The target is a Calx-beta domain-containing protein from Cohnella. Its binding site combines an exposed strand, a neighbouring loop and short helical segments.

Target sequence: MRRSILGFAFSSLIYILLTGCNPEPQVKSSDIDQIKIELIETSIMPQGIAYSLKLKNLSQFTIAQNNVYISYPIKTSTGSMSNPFKIEAKNNKLQIGSEEEIILAAFAPIEIYEGNPKLDTENFYVEIVGYIEELKETRRFQKIGGLEFFK

Starting minibinder, 76 residues: MKLSEEQKLELLEMAEEALDAYIEKKGLGGVDSVYIVRVRVNEDGSVDIAPSLPKSGKFYFLPENTYRFMFRRVAV

Predicted starting complex, target first:
Amino acid sequence: MRRSILGFAFSSLIYILLTGCNPEPQVKSSDIDQIKIELIETSIMPQGIAYSLKLKNLSQFTIAQNNVYISYPIKTSTGSMSNPFKIEAKNNKLQIGSEEEIILAAFAPIEIYEGNPKLDTENFYVEIVGYIEELKETRRFQKIGGLEFFK
Amino acid sequence: MKLSEEQKLELLEMAEEALDAYIEKKGLGGVDSVYIVRVRVNEDGSVDIAPSLPKSGKFYFLPENTYRFMFRRVAV
């Protein structure tokens, strides 16, 4: 892969202007804030760590499709950074209607983190990638962070 | 577009370099901070990198060819 940083980075992102031409209800950040994820249970076992998560859709919209992940941030001398190696949670439903909730399960095998002291298994991140109402790229959302971002 | 794990690590390194330059240029730092760096991989293989401070999750919509890396920086 070629490494390149084009000096125009701050203004090069595609903004949502391309999607806003007509009168369907606008999905706002405040609507995505109503998609909650909480940790129900952690089970530490010899073979790894099992997580039970509750995904609650308190928005007015249907989540048409979703994927949920757990990852262990990479500790650095200046703090930490997100880890592109992530574990997908299971038991997702295709659709999660308004006011619905589901229980998800994720399992991190011990090989993912044992012997790697740079990984922060205590302060893990949760990520959801999904679609609001329709399976279109203009409806795709992503939210990532520690559990406090999902309260 | 699906990237290999090695390609994603390379993007993460590029994102970290861009963030460091951004922090220096803007005179940021000295307080505990969380940064989001957005990385778009273009069809020609070039990469657009945009560091920013997170605004309480205010921008969630993300084209599939765009990656978001989160960096936590602690004050010394």
């Amino acid at each position: 892969m070629r490494r390149s940083i084009l000096g125009f980075a701050f203004s090069s992102l595609i903004y949502i202007l391309l999607t806003g031409c007509n009168p369907e209800p606008q999905v706002k950040s405040s609507d995505i804030d109503q998609i909650k994820i909480e940790l129900i249970e952690t089970s530490i076992m010899p073979q790894g760590i099992a997580y039970s998560l509750k995904l609650k859709n308190l928005s007015q919209f249907t989540i048409a499709q979703n994927n949920v992940y757990i990852s262990y941030p990479i500790k650095t001398s200046t703090g930490s950074m997100s880890n592109p190696f992530k574990i997908e949670a299971k038991n997702n439903k295709l659709q999660i209607g308004s006011e619905e909730e589901i229980i998800l399960a994720a399992f991190a095998p011990i090989e993912i983190y044992e012997g790697n002291p740079k990984l922060d298994t205590e302060n893990f991140y949760v990520e959801i990638v999904g679609y609001i109402e329709e399976l279109k790229e203009t409806r795709r959302f992503q939210k990532i962070g520690g559990l406090e971002f999902f309260k | 577009m699906k990237l290999s794990e090695e390609q994603k690590l390379e993007l993460l390194e590029m994102a970290e370099e861009a963030l460091d330059a951004y922090i220096e240029k803007k005179g940021l730092g000295g307080v505990d901070s969380v940064y989001i760096v957005r990385v778009r991989v273009n069809e020609d293989g070039s990469v657009d990198i945009a560091p920013s401070l997170p605004k309480s999750g205010k921008f969630y919509f993300l084209p599939e060819n765009t990656y978001r890396f989160m960096f936590r920086r602690v004050a010394v």

The binder's third strand and following loop run along target Arg140 to Gln142, while its fourth strand pairs with the target loop from Thr78 to Ser82. All structures and outcomes here are computed predictions for this interface, not measurements.

## Step 1: L62V and V74K

With L62V and V74K, predicted affinity increases greatly over the start. Binder Val62 gives up leucine's contact with target Gln142 but pairs its backbone with Arg140. Binder Lys74 keeps the backbone bond to target Thr78 and adds packing against it. Elsewhere, binder Lys58 gains a salt bridge to target Asp33, and binder Arg72 a hydrogen bond to target Tyr125. Both segments may be seated better, and the substitutions carry forward together as the running best.

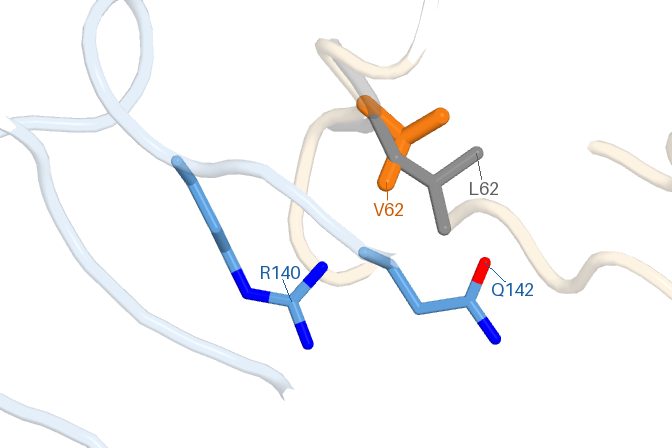
L62V beside target Arg140 and Gln142, with the old side chain gray, the new one orange and target residues blue. These views use one predicted model apiece and draw its polar contacts as dashes; the discussion ignores those that don't recur across predictions.

## Step 2: F61Y and K74Y

F61Y with K74Y sharply decreases predicted affinity. Binder residue 61 leaves target Val27, Ile32 and Phe141 for Glu137 and Thr138, perhaps because a hydroxyl suits that nonpolar patch poorly. Binder Tyr60 loses its hydrogen bonds to target Asp33 and Gln142. Binder Tyr74 still bonds to target Thr78 but no longer rests against it.

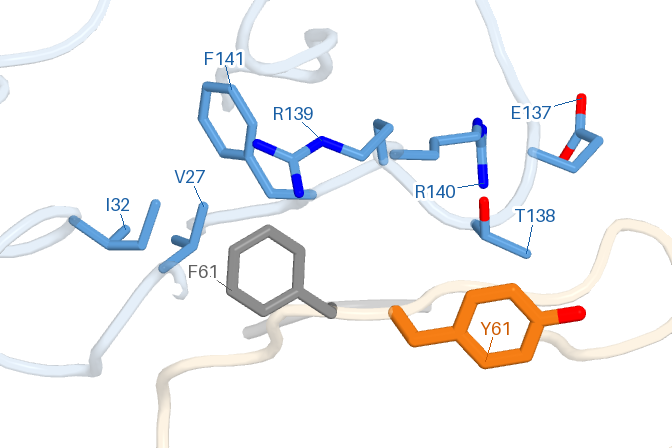
F61Y among target Val27, Ile32, Glu137, Thr138 and Phe141.

## Step 3: F69Q and R73V

Combining F69Q and R73V gives a large decrease in predicted affinity. In the running best, binder Phe69 only grazes target Ser82 and Pro84, and binder Arg73 lies against target Thr78. The variant cannot be placed reliably, and these modest contacts do not explain why.

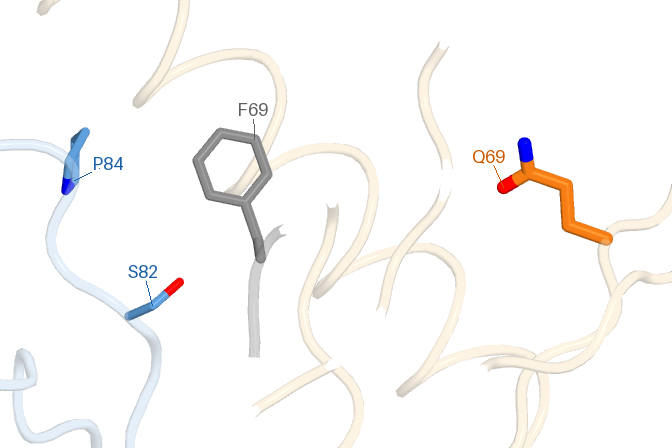
F69Q near target Ser82 and Pro84, overlaid on the earlier pose.

## Step 4: F61Q and M70Y

After F61Q and M70Y, predicted affinity decreases steeply. Binder Tyr70 retains methionine's contacts and adds target Ile144. Binder Gln61, however, leaves the nonpolar patch, and the salt bridge from binder Lys58 to target Asp33 disappears. This suggests a disturbance around the polar glutamine, although neither substitution is isolated.

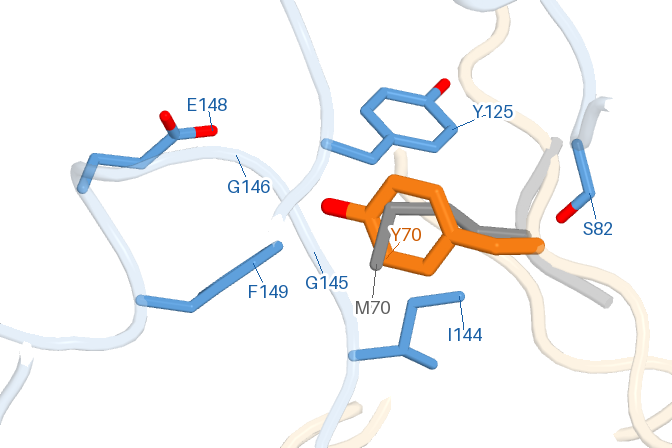
M70Y beside target Ser82, Tyr125, Ile144 and Phe149.

## Step 5: P63Q and R73Q

P63Q and R73Q together decrease predicted affinity greatly. Binder Gln63 keeps a backbone hydrogen bond to target Arg140 but loses proline's contact with Glu137, and binder Gln73 only skims target Thr78 and Gly79. Removing proline may also loosen the binder loop, since its Phe61 loses contact with target Ile32.

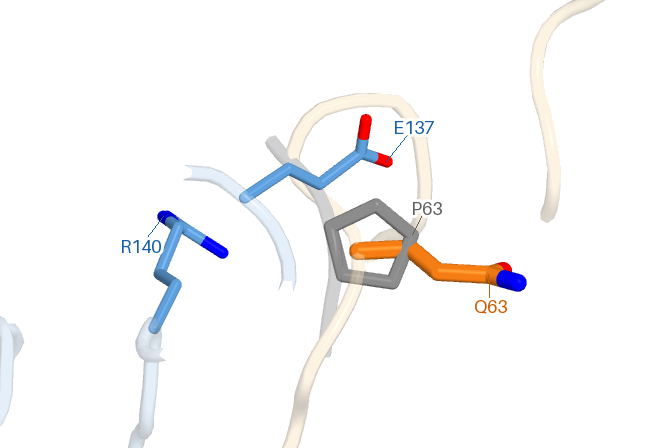
P63Q beside target Glu137 and Arg140.

## Step 6: R72L, R73H and K74N

With R72L, R73H and K74N, predicted affinity decreases sharply, and no dependable pose emerges. In the running best, binder Arg72 forms a hydrogen bond to target Tyr125 and a salt bridge to Glu148, while its next two neighbours lean on target Thr78. Leucine can make neither polar interaction, which plausibly contributes.

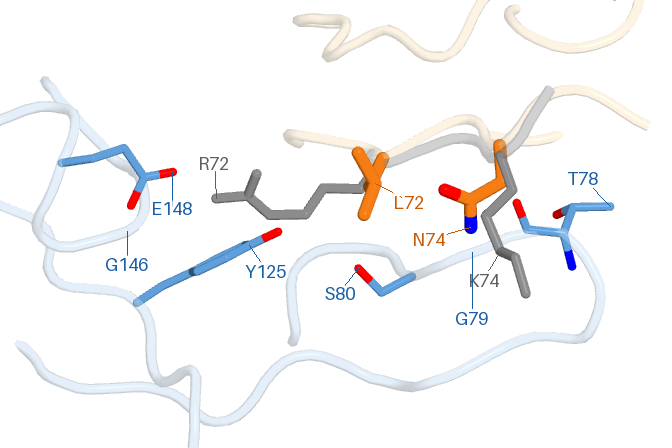
R72L and K74N near target Thr78, Tyr125 and Glu148, overlaid on the earlier pose.

## Step 7: E5F and F71L

E5F plus F71L produces a large decrease in predicted affinity and leaves the binder's placement uncertain. Beforehand, binder Glu5 touches target Phe85, and binder Phe71 sits against target Met81. Either substitution could upset the fit around this target loop.

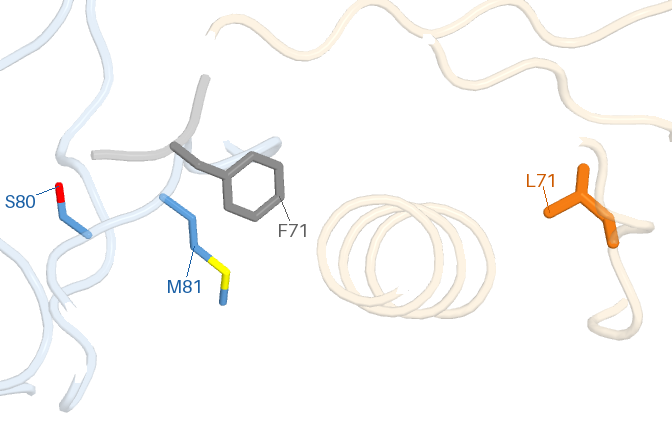
F71L near target Ser80 and Met81, overlaid on the earlier pose.

## Step 8: R68K and R72E

For R68K with R72E, predicted affinity decreases greatly, with no reliable model of the complex. Binder Arg68 previously donates a hydrogen bond to the backbone of target Gln142, which the shorter lysine may not reach. Binder Glu72 would put a negative charge near target Glu148, probably turning attraction into repulsion.

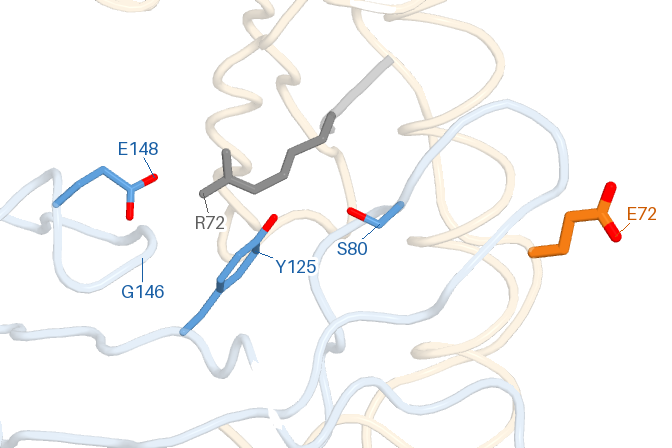
R72E near target Tyr125 and Glu148, overlaid on the earlier pose.

## Step 9: K58R, Y60L and F69L

Together, K58R, Y60L and F69L decrease predicted affinity steeply. Binder Arg58 preserves the salt bridge to target Asp33, and binder Leu69 meets target Ser82. Binder Leu60 touches target Val27, Lys28 and Ile32 but lacks tyrosine's hydrogen bonds to Asp33 and Gln142. Binder Phe61 loses target Val27 and Ile32, suggesting that the adjacent side chains compete for one patch. New backbone bonds from binder Gly57 and Phe59 apparently do not compensate.

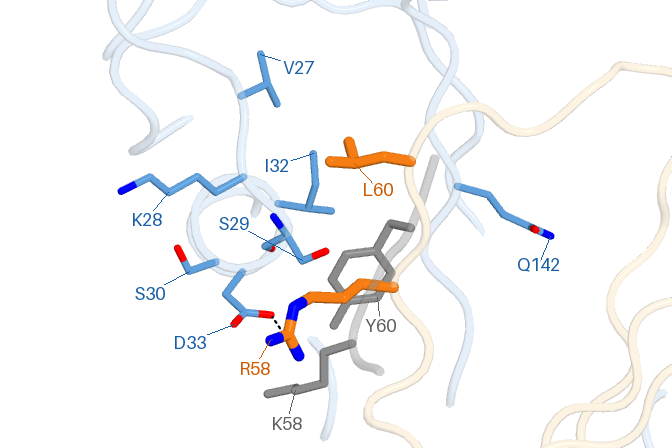
Y60L and K58R among target Val27, Ser29, Ile32 and Asp33.

## Step 10: Y60L and M70P

Pairing Y60L with M70P brings a large decrease in predicted affinity, and the pose is unresolved. Leucine removes the hydroxyl available to target Asp33. Proline has no backbone amide hydrogen, so it probably disrupts the pairing that binder Met70 makes with target Ser82.

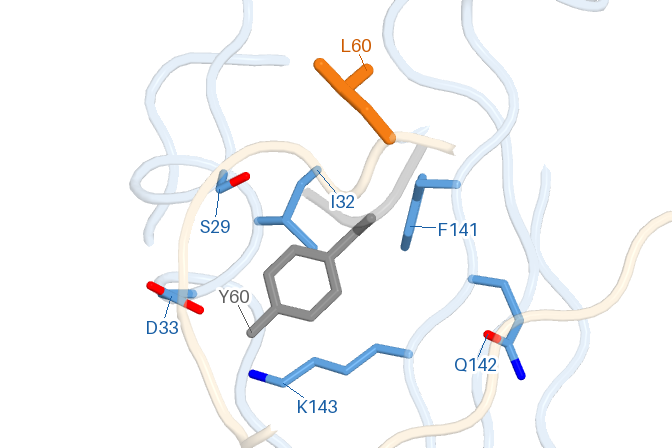
Y60L near target Ile32, Asp33 and Gln142, overlaid on the earlier pose.

## Step 11: M70T and R73Y

With M70T and R73Y, predicted affinity decreases greatly, and the binder has no trustworthy placement. Threonine may be too short to reach target Tyr125, Gly145 and Phe149 as binder Met70 does. Replacing binder Arg73 beside target Thr78 may also matter.

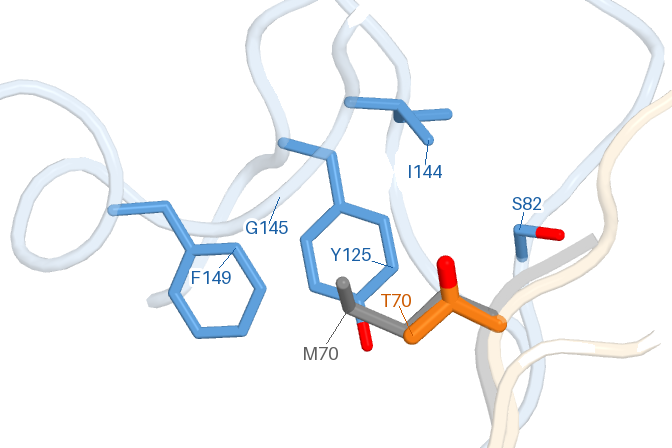
M70T near target Ser82, Tyr125 and Phe149, overlaid on the earlier pose.

## Step 12: F61G and M70W

F61G with M70W increases predicted affinity. Binder Gly61 trades phenylalanine's nonpolar contacts for a backbone bond to target Arg140, while binder Gly57 and Phe59 pair with target Ile144 and Gln142, respectively. Glycine may let this segment settle along the target strand. Binder Trp70 stays paired with target Ser82 and in contact with Tyr125, but shifts from Gly145 and Phe149 toward target Pro73, Ser80 and Met81. Both substitutions enter the running best, with their separate contributions unknown.

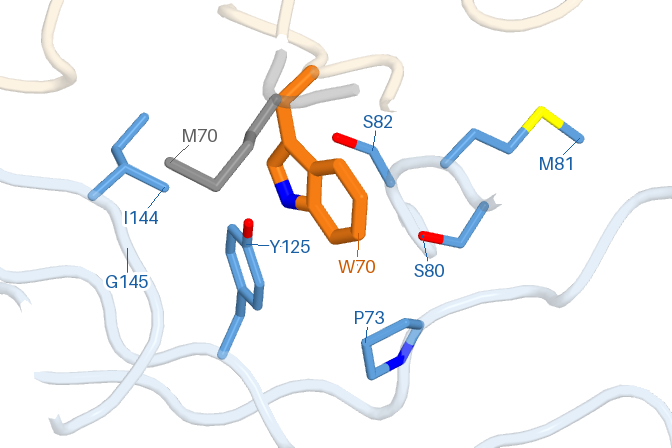
M70W among target Pro73, Ser80, Met81, Ser82 and Tyr125.

## Step 13: E5W and K8Y

Against the new running best, E5W and K8Y sharply decrease predicted affinity. In the binder's first helix, Trp5 keeps target Phe85 and adds Pro84, which binder residue 8 still touches. Farther away, binder Phe59 and Tyr60 lose packing against target Gln142 and Arg140. The bulky rings may shift the binder, but their own contacts do not explain the result.

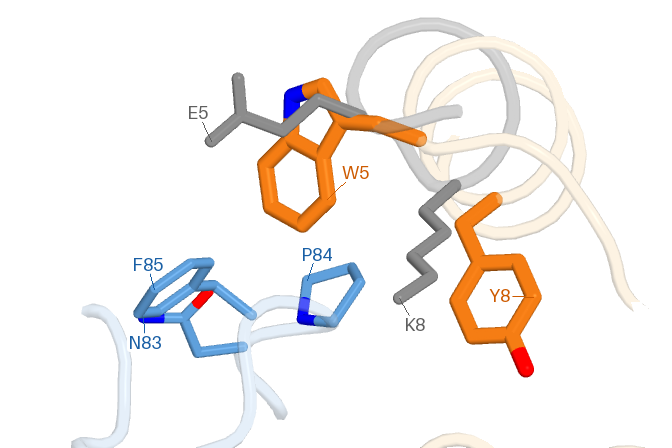
E5W and K8Y beside target Asn83, Pro84 and Phe85.

## Step 14: K58S, Y60L and W70M

With K58S, Y60L and W70M, predicted affinity increases, and all three carry forward. Binder Ser58 replaces the salt bridge to target Asp33 with a hydrogen bond and touches Ile32. Binder Leu60 keeps target Val27 and Arg139, exchanging Ile132, Arg140 and Phe141 for Lys28 and Ser29. The restored binder Met70 lies against target Tyr125, Ile144, Gly145 and Phe149.

Y60L accompanies decreases in steps 9 and 10, where binder Phe61 is present. Gly61 may now leave room for the leucine, although the partner substitutions also differ.

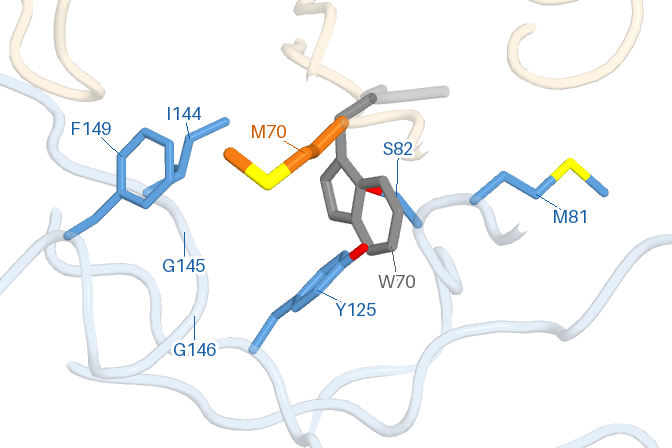
W70M among target Tyr125, Ile144, Gly145 and Phe149.

## Step 15: S58E and R72D

S58E and R72D cause a large decrease in predicted affinity. Binder Glu58 loses target Ile32 and Asp33, merely brushing Ser29. Binder Asp72 keeps its backbone bond to target Ser80 but loses Tyr125 and Glu148. Each new acid replaces the partner of an acidic target residue, so repulsion is a likely factor.

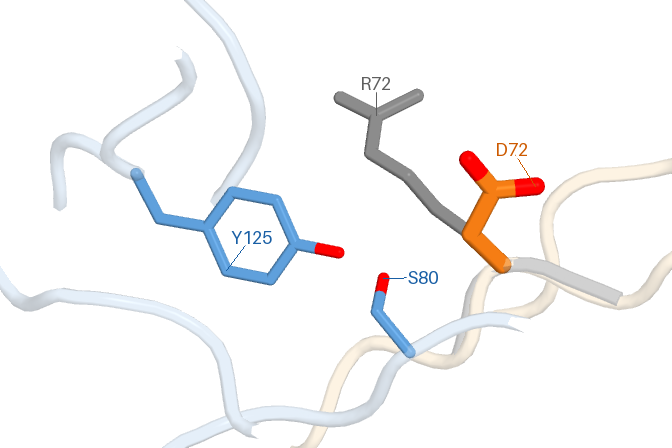
R72D near target Ser80 and Tyr125, with the earlier binder overlaid on the new pose.

## Step 16: R68I and F71I

Following R68I and F71I, predicted affinity decreases. Binder Ile68 still touches target Gln142 but cannot supply arginine's side-chain hydrogen bond, while binder Ile71 stays against target Met81. The missing bond may contribute, as may lost packing elsewhere on target Pro84, Phe141 and Ile144.

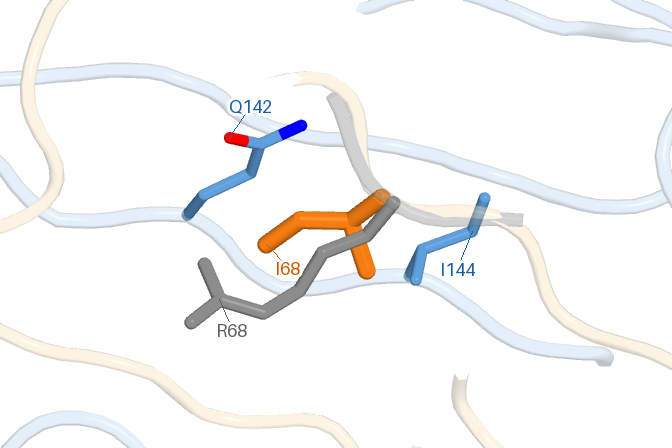
R68I beside target Gln142 and Ile144.

## What the predictions favor

The best design overall comes from step 14, with far higher predicted affinity than the start. It carries K58S, Y60L, F61G, L62V and V74K.

Final sequence: MKLSEEQKLELLEMAEEALDAYIEKKGLGGVDSVYIVRVRVNEDGSVDIAPSLPKSGSFLGVPENTYRFMFRRKAV

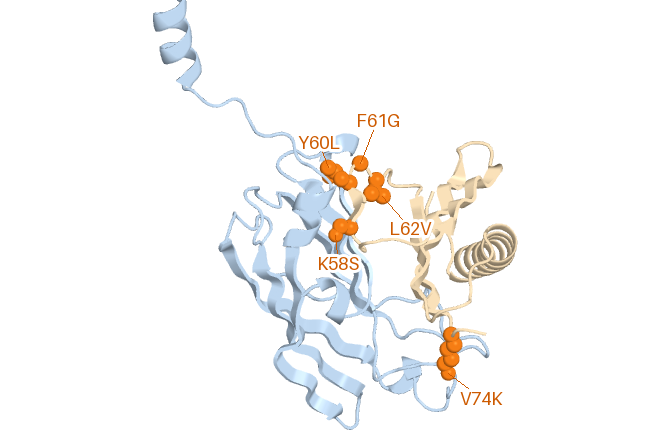
The final complex, with the target pale blue, the binder pale orange and side chains that differ from the start as orange spheres.

The predictions favor backbone pairing along two stretches. Binder residues 57, 59, 61 and 62 follow target Ile144, Gln142 and Arg140, while binder residues 70, 72 and 74 follow target Ser82, Ser80 and Thr78. Side-chain preferences are inferred from combined substitutions. In the first stretch, the favored set is a small hydrogen-bonding Ser58 facing target Asp33, nonpolar Leu60 beside Gly61, then Val62 and Pro63. In the second, it is a long, flexible Met70 against target Tyr125 and Phe149, aromatic Phe71 on target Met81, and long basic side chains: Arg68 for target Gln142, Arg72 for target Tyr125 and Glu148, and Arg73 and Lys74 near target Thr78.

In the combinations tested, the predictions disfavor acids at binder positions 58 and 72, proline or threonine at 70, tyrosine or glutamine at 61, aromatic rings at 5 and 8, and loss of the arginines at 68, 72 and 73.